Lecture notes: redesigning a two-helix face against Mini-ribonuclease 3

The target is Mini-ribonuclease 3 from Coprobacillaceae, a small enzyme that cuts double-stranded RNA; the sequence shown may be one domain of it. Every structure and every binding effect in these notes is computed, not measured.

Target sequence: MRPELINAGVLAYLGDSVLEVMVRDYLVKESELVKPNDFQKEAIKYVSASFHARFMHDMISEGFFTETEVGIYKRGRNTKGGKNESLEHMHSTGFEAIIGTLYLQKDYERLKIIFDRYKKYVSDK

Starting binder sequence: QEEDFLSVARAIMDAWIEDSAEDLKQIPREELEGFIEEEIEIFRSYIENRYLKNGKISREDFDEIIAAAKAKFKEALREAEAQ

Predicted complex (target, then binder):
């Protein structure tokens, strides 16, 4: 599959679901949470547009993402959402486009690297 | 290999400016300046960490790229503010 031929909003559509699975898998396997409501509350941190935007800002600044990944992020960020779409949602769409792209490419090693960094970022606050 | 990395950094600059100019179309007028200032700083830091600190480009080439980028970002801002 050639992700560069796929609309970046569609890549973000896929990435949203992939990220959700990764978050839930992590919380079920590695947290001490027990009640379903507690899982839901904790998951909100990881899927919030605010954390996506802050993570992307800091990690791009640090040079963590490759040039190819930055390009995907910007295409996703530039995708029309709704009128007056928040900057945070724009950045979140960019993050999700990276995730969706890597999933289609079956680059699970890079997905793990990114997710490990992201979960540390969210946990540290 | 130095020439290759300089060409890559310039290509990144050009793409970054083009993408930022497109983003400005969706951003409220009162947020345009802040958005561009932030894009300039993120771009500078990205190039520094990926190309300058590891010696892929020289300090002189880095300074030239950043100066060119700032000028282009400011032009994109002025164009967006005129609309």
């Amino acid at each position: 599959m050639r992700p560069e031929l796929i609309n970046a909003g569609v890549l973000a559509y896929l990435g949203d679901s992939v990220l959700e699975v990764m978050v839930r898998d992590y919380l079920v396997k590695e947290s001490e949470l027990v009640k379903p409501n507690d899982f839901q509350k904790e998951a909100i941190k990881y899927v919030s547009a605010s954390f996506h935007a802050r993570f992307m800002h800091d990690m791009i600044s640090e040079g963590f993402f490759t040039e190819t990944e930055v390009g995907i992020y910007k295409r996703g960020r530039n995708t029309k959402g709704g009128k007056n779409e928040s900057l945070e949602h724009m950045h979140s769409t960019g993050f999700e486009a990276i995730i969706g792209t890597l999933y289609l490419q079956k680059d699970y090693e890079r997905l793990k690297i990114i997710f490990d960094r992201y979960k540390k970022y969210v946990s540290d606050k | 290999q130095e020439e290759d990395f300089l060409s890559v950094a310039r290509a990144i600059m050009d793409a970054w400016i083009e993408d930022s100019a497109e983003d400005l179309k969706q951003i409220p007028r009162e947020e345009l300046e802040g958005f561009i200032e932030e894009e300039i700083e993120i771009f500078r830091s990205y190039i520094e960490n990926r190309y300058l600190k590891n010696g892929k480009i020289s300090r002189e080439d880095f300074d030239e790229i950043i100066a060119a980028a700032k000028a282009k970002f400011k032009e994109a801002l002025r164009e967006a503010e005129a609309q």

The starting design is an 83-residue minibinder that lays its first two helices against the target. On helix 1, W16 packs on the target's I60, V70 and K74, I12 packs on E67, and D23 forms a salt bridge with R77 and packs on M90. Near the end of that helix, Q26 hydrogen-bonds to the backbone of N78. On helix 2, E39 forms salt bridges with the target's K74 and R77, while F35 packs on R77 and L87. Further along, I42 packs on H57 and I60, and S45 and N49 both hydrogen-bond to the backbone of S61. Y46 packs on I60, G63 and V70 and bonds to the backbone of F65 and E67. R50 bonds to the backbone of G63 and pairs with E67. The target therefore offers a greasy patch flanked by basic residues on one side and acidic ones on the other. Each mutant below is built on the running best, which at first is this design.

The first mutant carries two helix 2 mutations, E38L and I42L, and computed binding goes down, so the running best stays as it is. E38 packs on the target's H57, and L38 finds no steady contact. L42 keeps I42's packing on H57 and I60 and adds S61. Elsewhere, E22 stops packing on N78. Leucine and isoleucine are alike in size and greasiness, so the lost contacts at 38 and 22 seem likelier causes than position 42, though the pair is not separated.

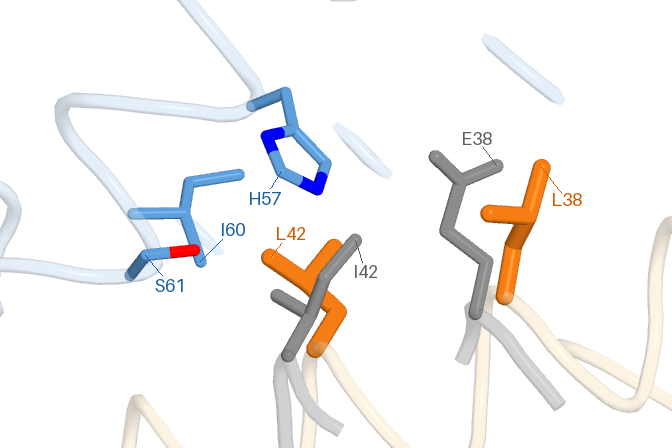
Close-up of E38L and I42L, with old side chains gray, new ones orange, and the target's H57, I60 and S61 blue. The close-ups each come from a single predicted structure, whose polar contacts are dashed; only those that persist from model to model count as bonds in the text.

The next mutant combines Q26Y, E31I, S45N and Y46F, and is predicted to be strongly deleterious; none of the four is kept. The model no longer places the binder reliably, so only the old contacts can be discussed. Q26 and S45 bond to the target's backbone at N78 and S61, E31 only grazes L87, and Y46 both packs and hydrogen-bonds. Phenylalanine keeps tyrosine's ring but lacks its hydroxyl, which may matter at a position with polar contacts.

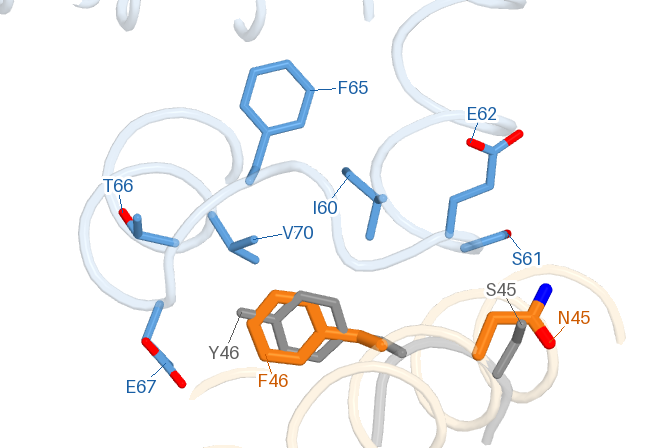
Close-up of S45N and Y46F, laid onto the earlier design's pose, near the target's I60, S61, E62, F65, T66, E67 and V70.

A third mutant pairs E22Q on helix 1 with N49K on helix 2. A large loss of binding is predicted, and the running best is unchanged. E22 packs on the target's N78; N49 bonds to the backbone of S61 and packs on E62. The mutant's own placement is too uncertain to read new contacts from. Lysine lacks asparagine's amide group, a plausible reason for trouble at 49, but E22Q could share the blame.

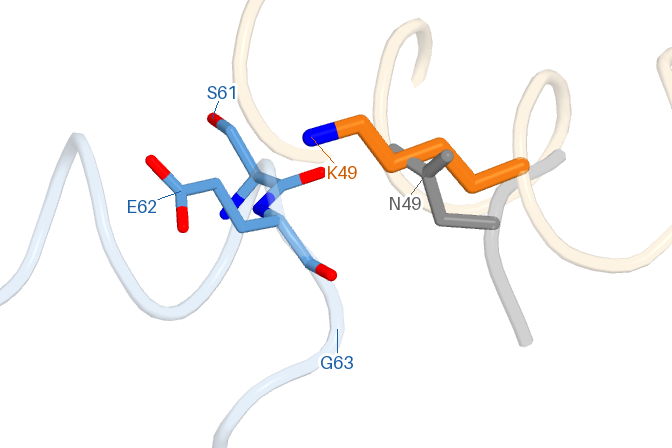
Close-up of N49K beside the target's S61, E62 and G63.

I12L and R50H come next, and together they are predicted to weaken binding greatly, so neither is carried forward. I12 packs on the target's E67, and leucine is a close relative of isoleucine. R50 has more to lose: a hydrogen bond to the backbone of G63, packing on G63 and a salt bridge with E67. Histidine is shorter and less reliably charged, so R50H is the likelier culprit, although the modelled complex is too unsure to show it.

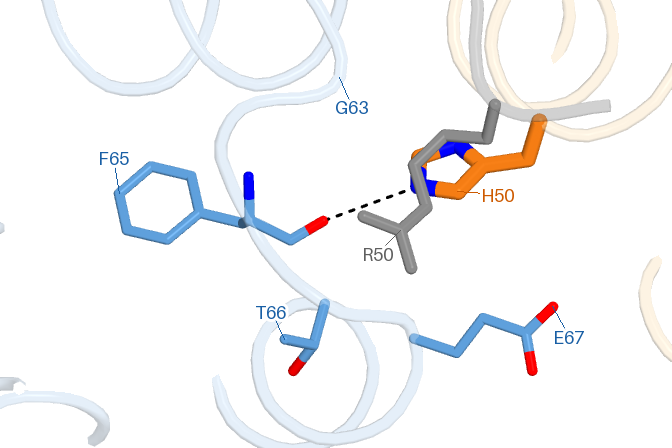
Close-up of R50H with the target's G63, F65, T66 and E67.

The following mutant holds D23N, I27M, F35W and Y46L, and computed binding goes down; the running best stands. Here the binder settles in a different place, so contacts cannot be matched one for one. N23 bonds to the backbone of the target's T79 instead of pairing with R77, M27 packs on G81 instead of L87, and W35 packs on N78 instead of R77 and L87. L46 packs on E4, far from Y46's old partners. Leucine has neither tyrosine's ring nor its hydroxyl, which may help explain the shift, but four mutations arrive at once.

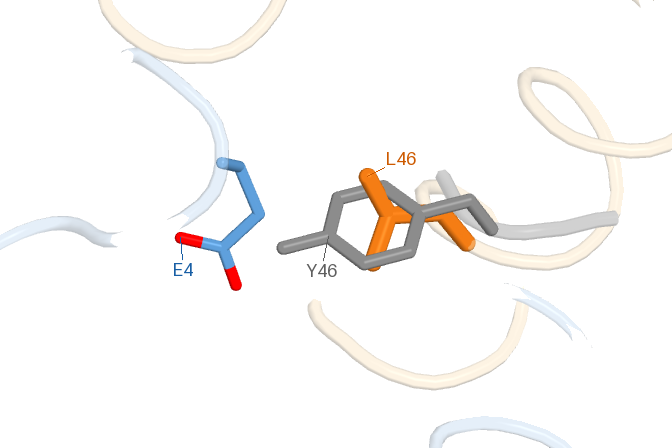
Close-up of Y46L at the target's E4, with the old binder laid onto the new pose.

Now S20D, I42V, Y46N and R50N are made together. The set is predicted to be strongly deleterious and is dropped. S20 lightly touches the target's K74 and R77, so an acid there looks agreeable on paper. The other three positions hold packing on H57 and I60 (I42), packing and backbone bonds around E67 (Y46), and the salt bridge to E67 (R50). No dependable placement emerges for the mutant. Asparagine is smaller than tyrosine and uncharged unlike arginine, so both replacements probably give something up.

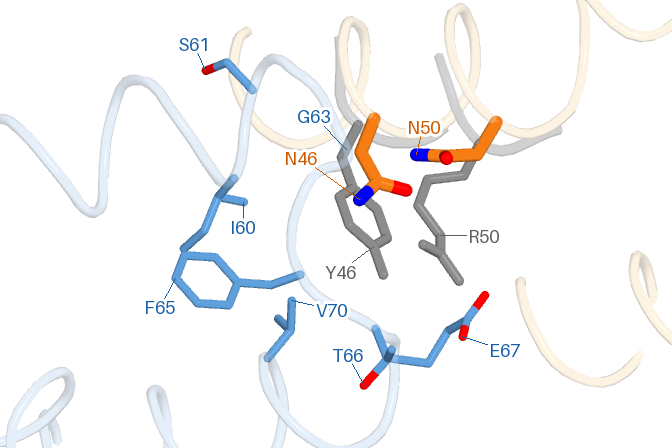
Close-up of Y46N and R50N, laid onto the earlier design's pose, near the target's I60, S61, G63, F65, T66, E67 and V70.

V8R and I12F sit one turn apart on helix 1, and their mutant is predicted to strengthen binding. It becomes the running best, so R8 and F12 are carried forward. V8 has no steady contact with the target, whereas R8 forms a salt bridge with E67. F12 still packs on E67, as I12 does, and now reaches V70 too. The backbone of W16 and the side chain of S20 also gain hydrogen bonds to K74. Opposite charge at 8 and a larger greasy surface at 12 both fit the gain, but their shares are unknown.

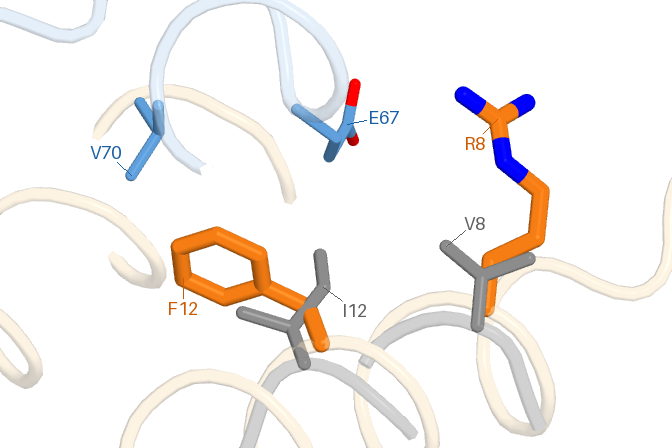
Close-up of V8R and I12F with the target's E67 and V70.

On this new background, D19S and E39Y are combined, and a large drop in binding is computed; the running best keeps D19 and E39. D19 packs on the target's K74, while E39 forms salt bridges with K74 and R77. The new contacts cannot be trusted. Tyrosine carries no negative charge to offer those two basic residues, so E39Y is a reasonable suspect, with D19S untested on its own.

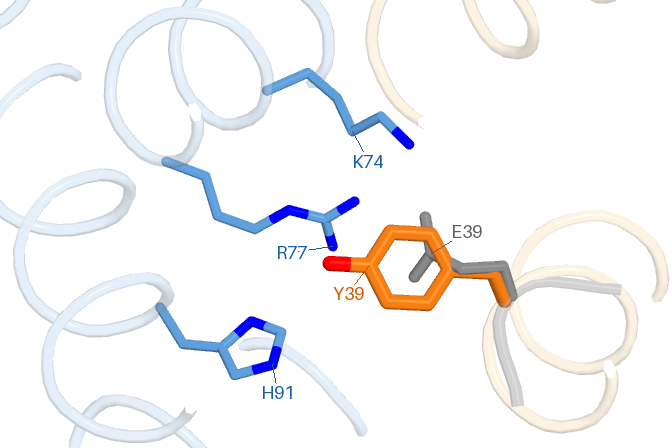
Close-up of E39Y, laid onto the earlier design's pose, near the target's K74, R77 and H91.

Another mutant brings F12D and E31Q, and it is predicted to be strongly deleterious, leaving the running best in place. F12 packs on the target's E67 and V70; E31 only brushes L87. The model gives no firm arrangement for the mutant. Aspartate puts a negative charge where the partner is an acid and a greasy valine, so F12D is probably the costlier change.

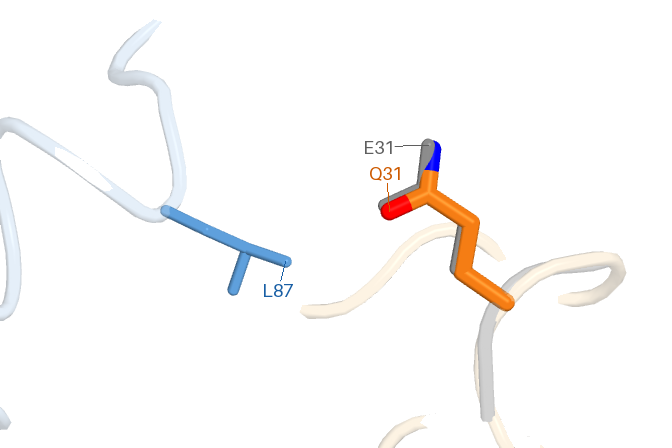
Close-up of E31Q, laid onto the earlier design's pose, near the target's L87.

E39W and I42H follow on helix 2. Computed binding goes down sharply, and both mutations are discarded. E39 pairs with the target's K74 and R77, and I42 packs on H57 and I60. Where the new side chains settle is unclear. Tryptophan is large but uncharged, so it cannot replace the salt bridges; histidine is more polar than isoleucine, which may suit I60 poorly.

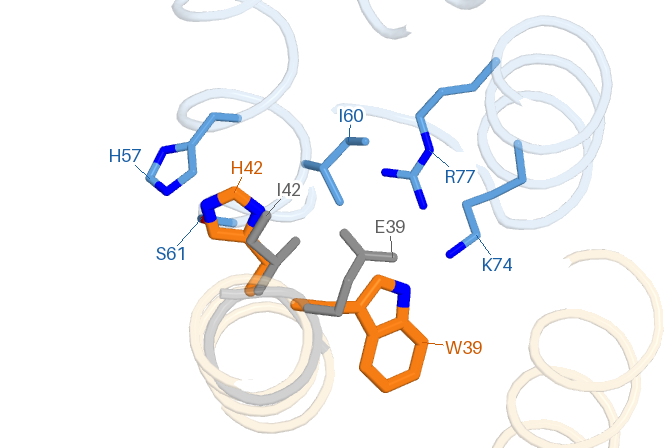
Close-up of E39W and I42H, laid onto the earlier design's pose, near the target's H57, I60, S61, K74 and R77.

The next mutant changes four positions, with R8Q, W16K, D23T and R50G, and a large predicted loss results. The running best does not move. R8 and R50 both pair with the target's E67, D23 pairs with R77, and W16 packs on I60, V70 and K74. The mutant has no clear binding arrangement. W16K swaps a broad aromatic ring for a positive charge near K74, an unpromising exchange, but with so much altered no single mutation can be blamed.

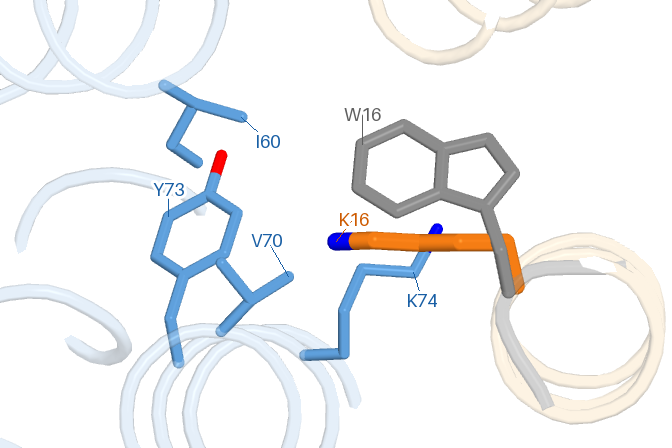
Close-up of W16K, laid onto the earlier design's pose, near the target's I60, V70, Y73 and K74.

E38D and R50E are then tried as a pair, and they are predicted to weaken binding by a wide margin; neither is retained. In the running best, E38 packs on and hydrogen-bonds to the target's H57, while R50 holds the backbone of G63 and pairs with E67. The new contacts remain unresolved. Glutamate at 50 would set like charge against E67, which probably hurts more than shortening the acid at 38.

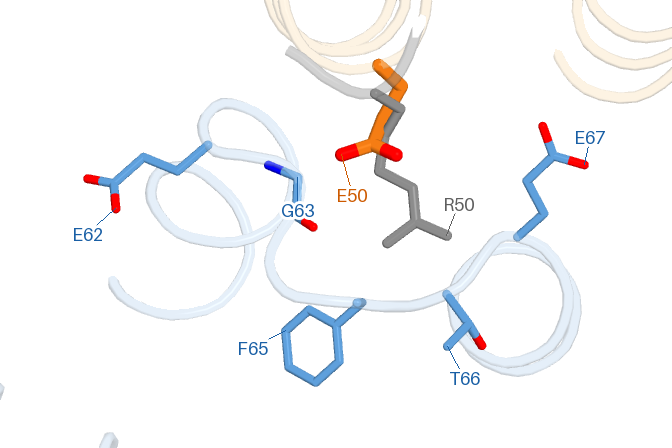
Close-up of R50E with the target's E62, G63, F65, T66 and E67.

F12D returns in a mutant that also has E22N, E31K and E39N. It is predicted to be strongly deleterious, and the running best is kept. The old contacts are F12 on the target's E67 and V70, E22 on N78, E31 lightly on L87, and E39 in salt bridges with K74 and R77. The model cannot say what replaces them. Asparagine has no charge to answer the two basic residues, one likely cost among several.

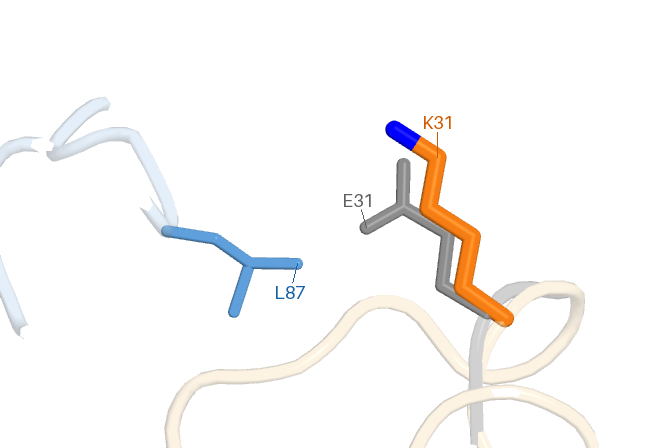
Close-up of E31K, laid onto the earlier design's pose, near the target's L87.

D19S now appears with D23T, and computed binding goes up. This mutant becomes the running best, carrying S19 and T23 forward. S19 keeps the packing on the target's K74 and gains hydrogen bonds to N78 from both its side chain and its backbone. T23 gives up D23's salt bridge and packing but hydrogen-bonds to R77 and N78. There are losses too: W16 no longer packs on I60, and W16 and S20 lose their bonds to K74. Small polar side chains appear to suit N78, and that may outweigh the lost charge.

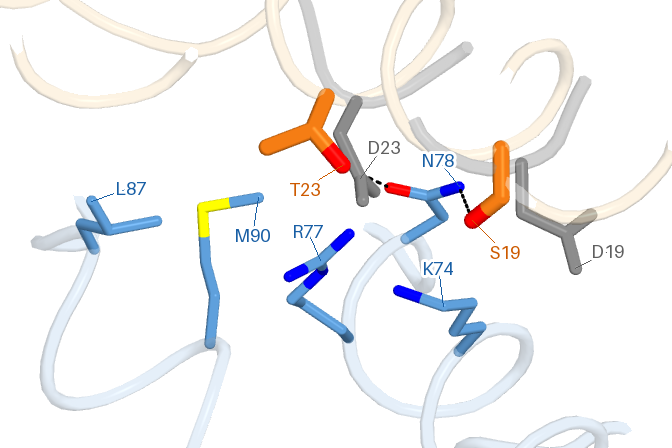
Close-up of D19S and D23T with the target's K74, R77, N78, L87 and M90.

F12A, E22D, F35N and N49S make up the next mutant, which is predicted to bind far more weakly, so all four are left behind. F12 packs on the target's E67 and V70, F35 on R77 and L87, and E22 on N78, while N49 bonds to the backbone of S61 and packs on E62. No credible new arrangement is found. Alanine and asparagine both take away aromatic surface, which probably contributes.

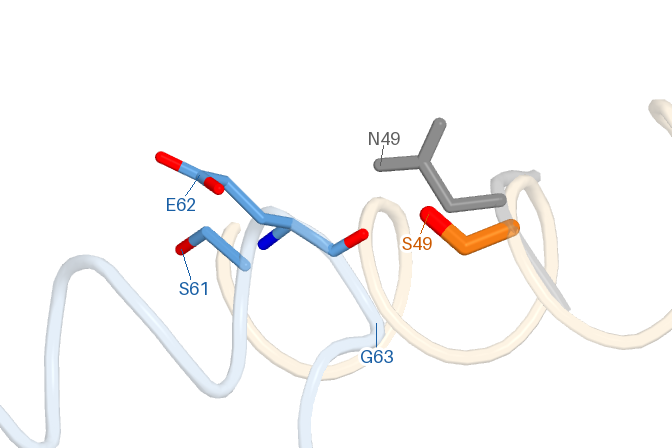
Close-up of N49S, laid onto the earlier design's pose, near the target's S61, E62 and G63.

Q26M and S45K come together, and a predicted loss follows; the running best still has Q26 and S45. M26 packs on the target's N78 and M90, but the hydrogen bond to N78's backbone is gone. K45 still packs on S61 without S45's bond to its backbone. W16 picks up packing on Y73. Methionine cannot stand in for glutamine as a hydrogen-bonding side chain, a likely cost, though S45K also gives up a bond.

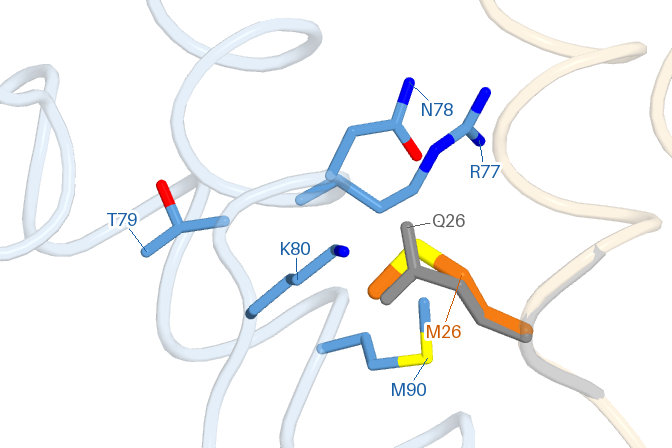
Close-up of Q26M with the target's R77, N78, T79, K80 and M90.

I27V and E31W are paired next, and the mutant is predicted to be strongly deleterious, so it is set aside. I27 lightly touches the target's L87 and M90, and V27 keeps only the touch on L87. E31 grazes L87, and W31 has no steady contact. These changes are too small to explain so large a drop.

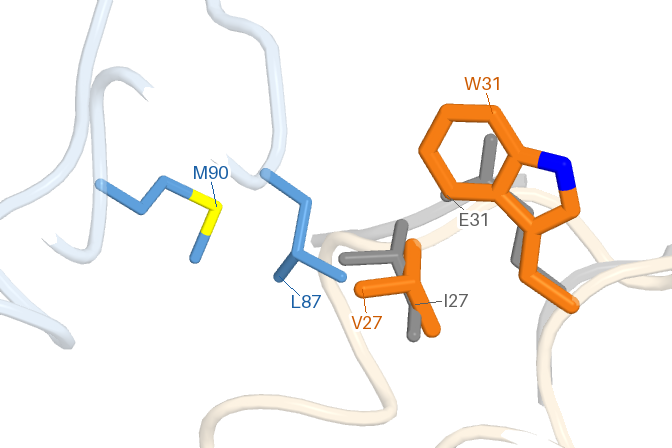
Close-up of I27V and E31W with the target's L87 and M90.

E22F and T23R are neighbors on helix 1. Together they are predicted to weaken binding greatly, and the running best holds. F22 packs on the target's N78 just as E22 does. R23 packs on N78 and M90 and bonds to the backbone of R77, in place of T23's bonds to R77 and N78. Farther off, F12 stops packing on E67, and Q26 loses both its bond to N78's backbone and its packing on M90. Arginine brings positive charge close to R77, which may push this end of the helix away.

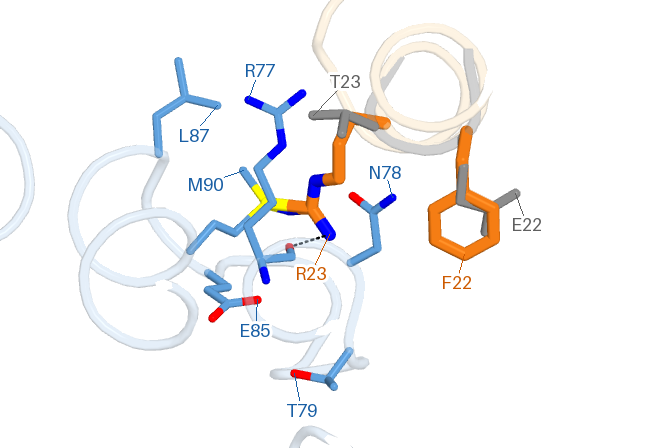
Close-up of E22F and T23R with the target's R77, N78, T79, E85, L87 and M90.

A mutant with A11R, S20D, E31Q and S45K is predicted to be beneficial, and it becomes the running best with all four mutations. D20 forms salt bridges with the target's K74 and R77, which S20 does not; opposite charge makes this the clearest likely source of the gain. R11, like A11, has no steady contact, and Q31 grazes L87 as E31 does. K45 packs on S61 but loses S45's bond to the backbone there. W16 packs on I60 again, and T23 adds packing on R77.

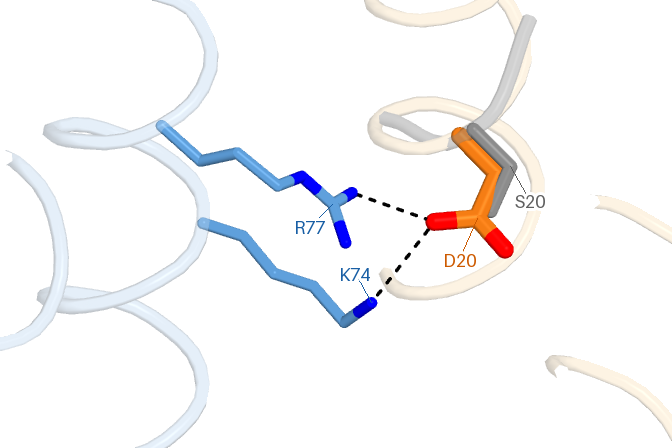
Close-up of S20D with the target's K74 and R77.

That mutant is the overall best. It differs from the start by V8R, A11R, I12F, D19S, S20D, D23T, E31Q and S45K, and its computed binding is far stronger than the starting design's, with a confidently modelled interface.

Final binder sequence: QEEDFLSRARRFMDAWIESDAETLKQIPREQLEGFIEEEIEIFRKYIENRYLKNGKISREDFDEIIAAAKAKFKEALREAEAQ

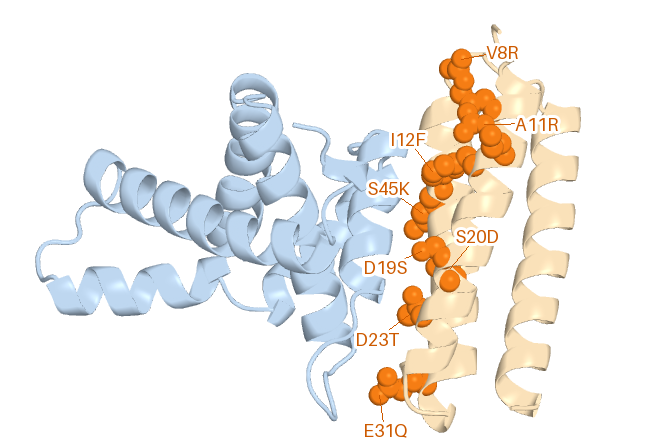
The whole final complex, with the target pale blue, the binder pale orange, and side chains that differ from the start as orange spheres.

What does this target want from a binder? Every mutant here changes at least two residues, so these lessons are what the predictions favor, not proofs about single positions. The greasy patch around the target's I60 and V70 favors aromatic side chains: W16, F12 and Y46 fill it in the final design. Phenylalanine, leucine and asparagine at 46 all sit in mutants that lose, as do aspartate and alanine at 12. Beside it, I42 packs on H57 and I60, and no replacement tried there helps.

The target's basic pair, K74 and R77, favors acids. E39 and D20 supply them, and every mutant that removes the acid at 39 does much worse. Around N78, small polar residues seem welcome at 19 and 23, and Q26 is best left able to hydrogen-bond to the backbone. E22 packs on N78, and its replacements appear only in losing mutants.

On the acidic side, E67 favors positive or hydrogen-bonding partners, with R8 and Y51 beside it. At 50, arginine holds the backbone of G63, and histidine, asparagine, glycine and glutamate all come with large predicted losses. N49 is likewise worth keeping for S61 and E62. Position 45 is less settled, since lysine appears in one losing mutant and in the best design.

The things to avoid are acids facing E67, extra positive charge beside K74 or R77, and uncharged side chains at 39. Positions 11 and 31 make little or no contact in the final design, so they offer few clues about binding.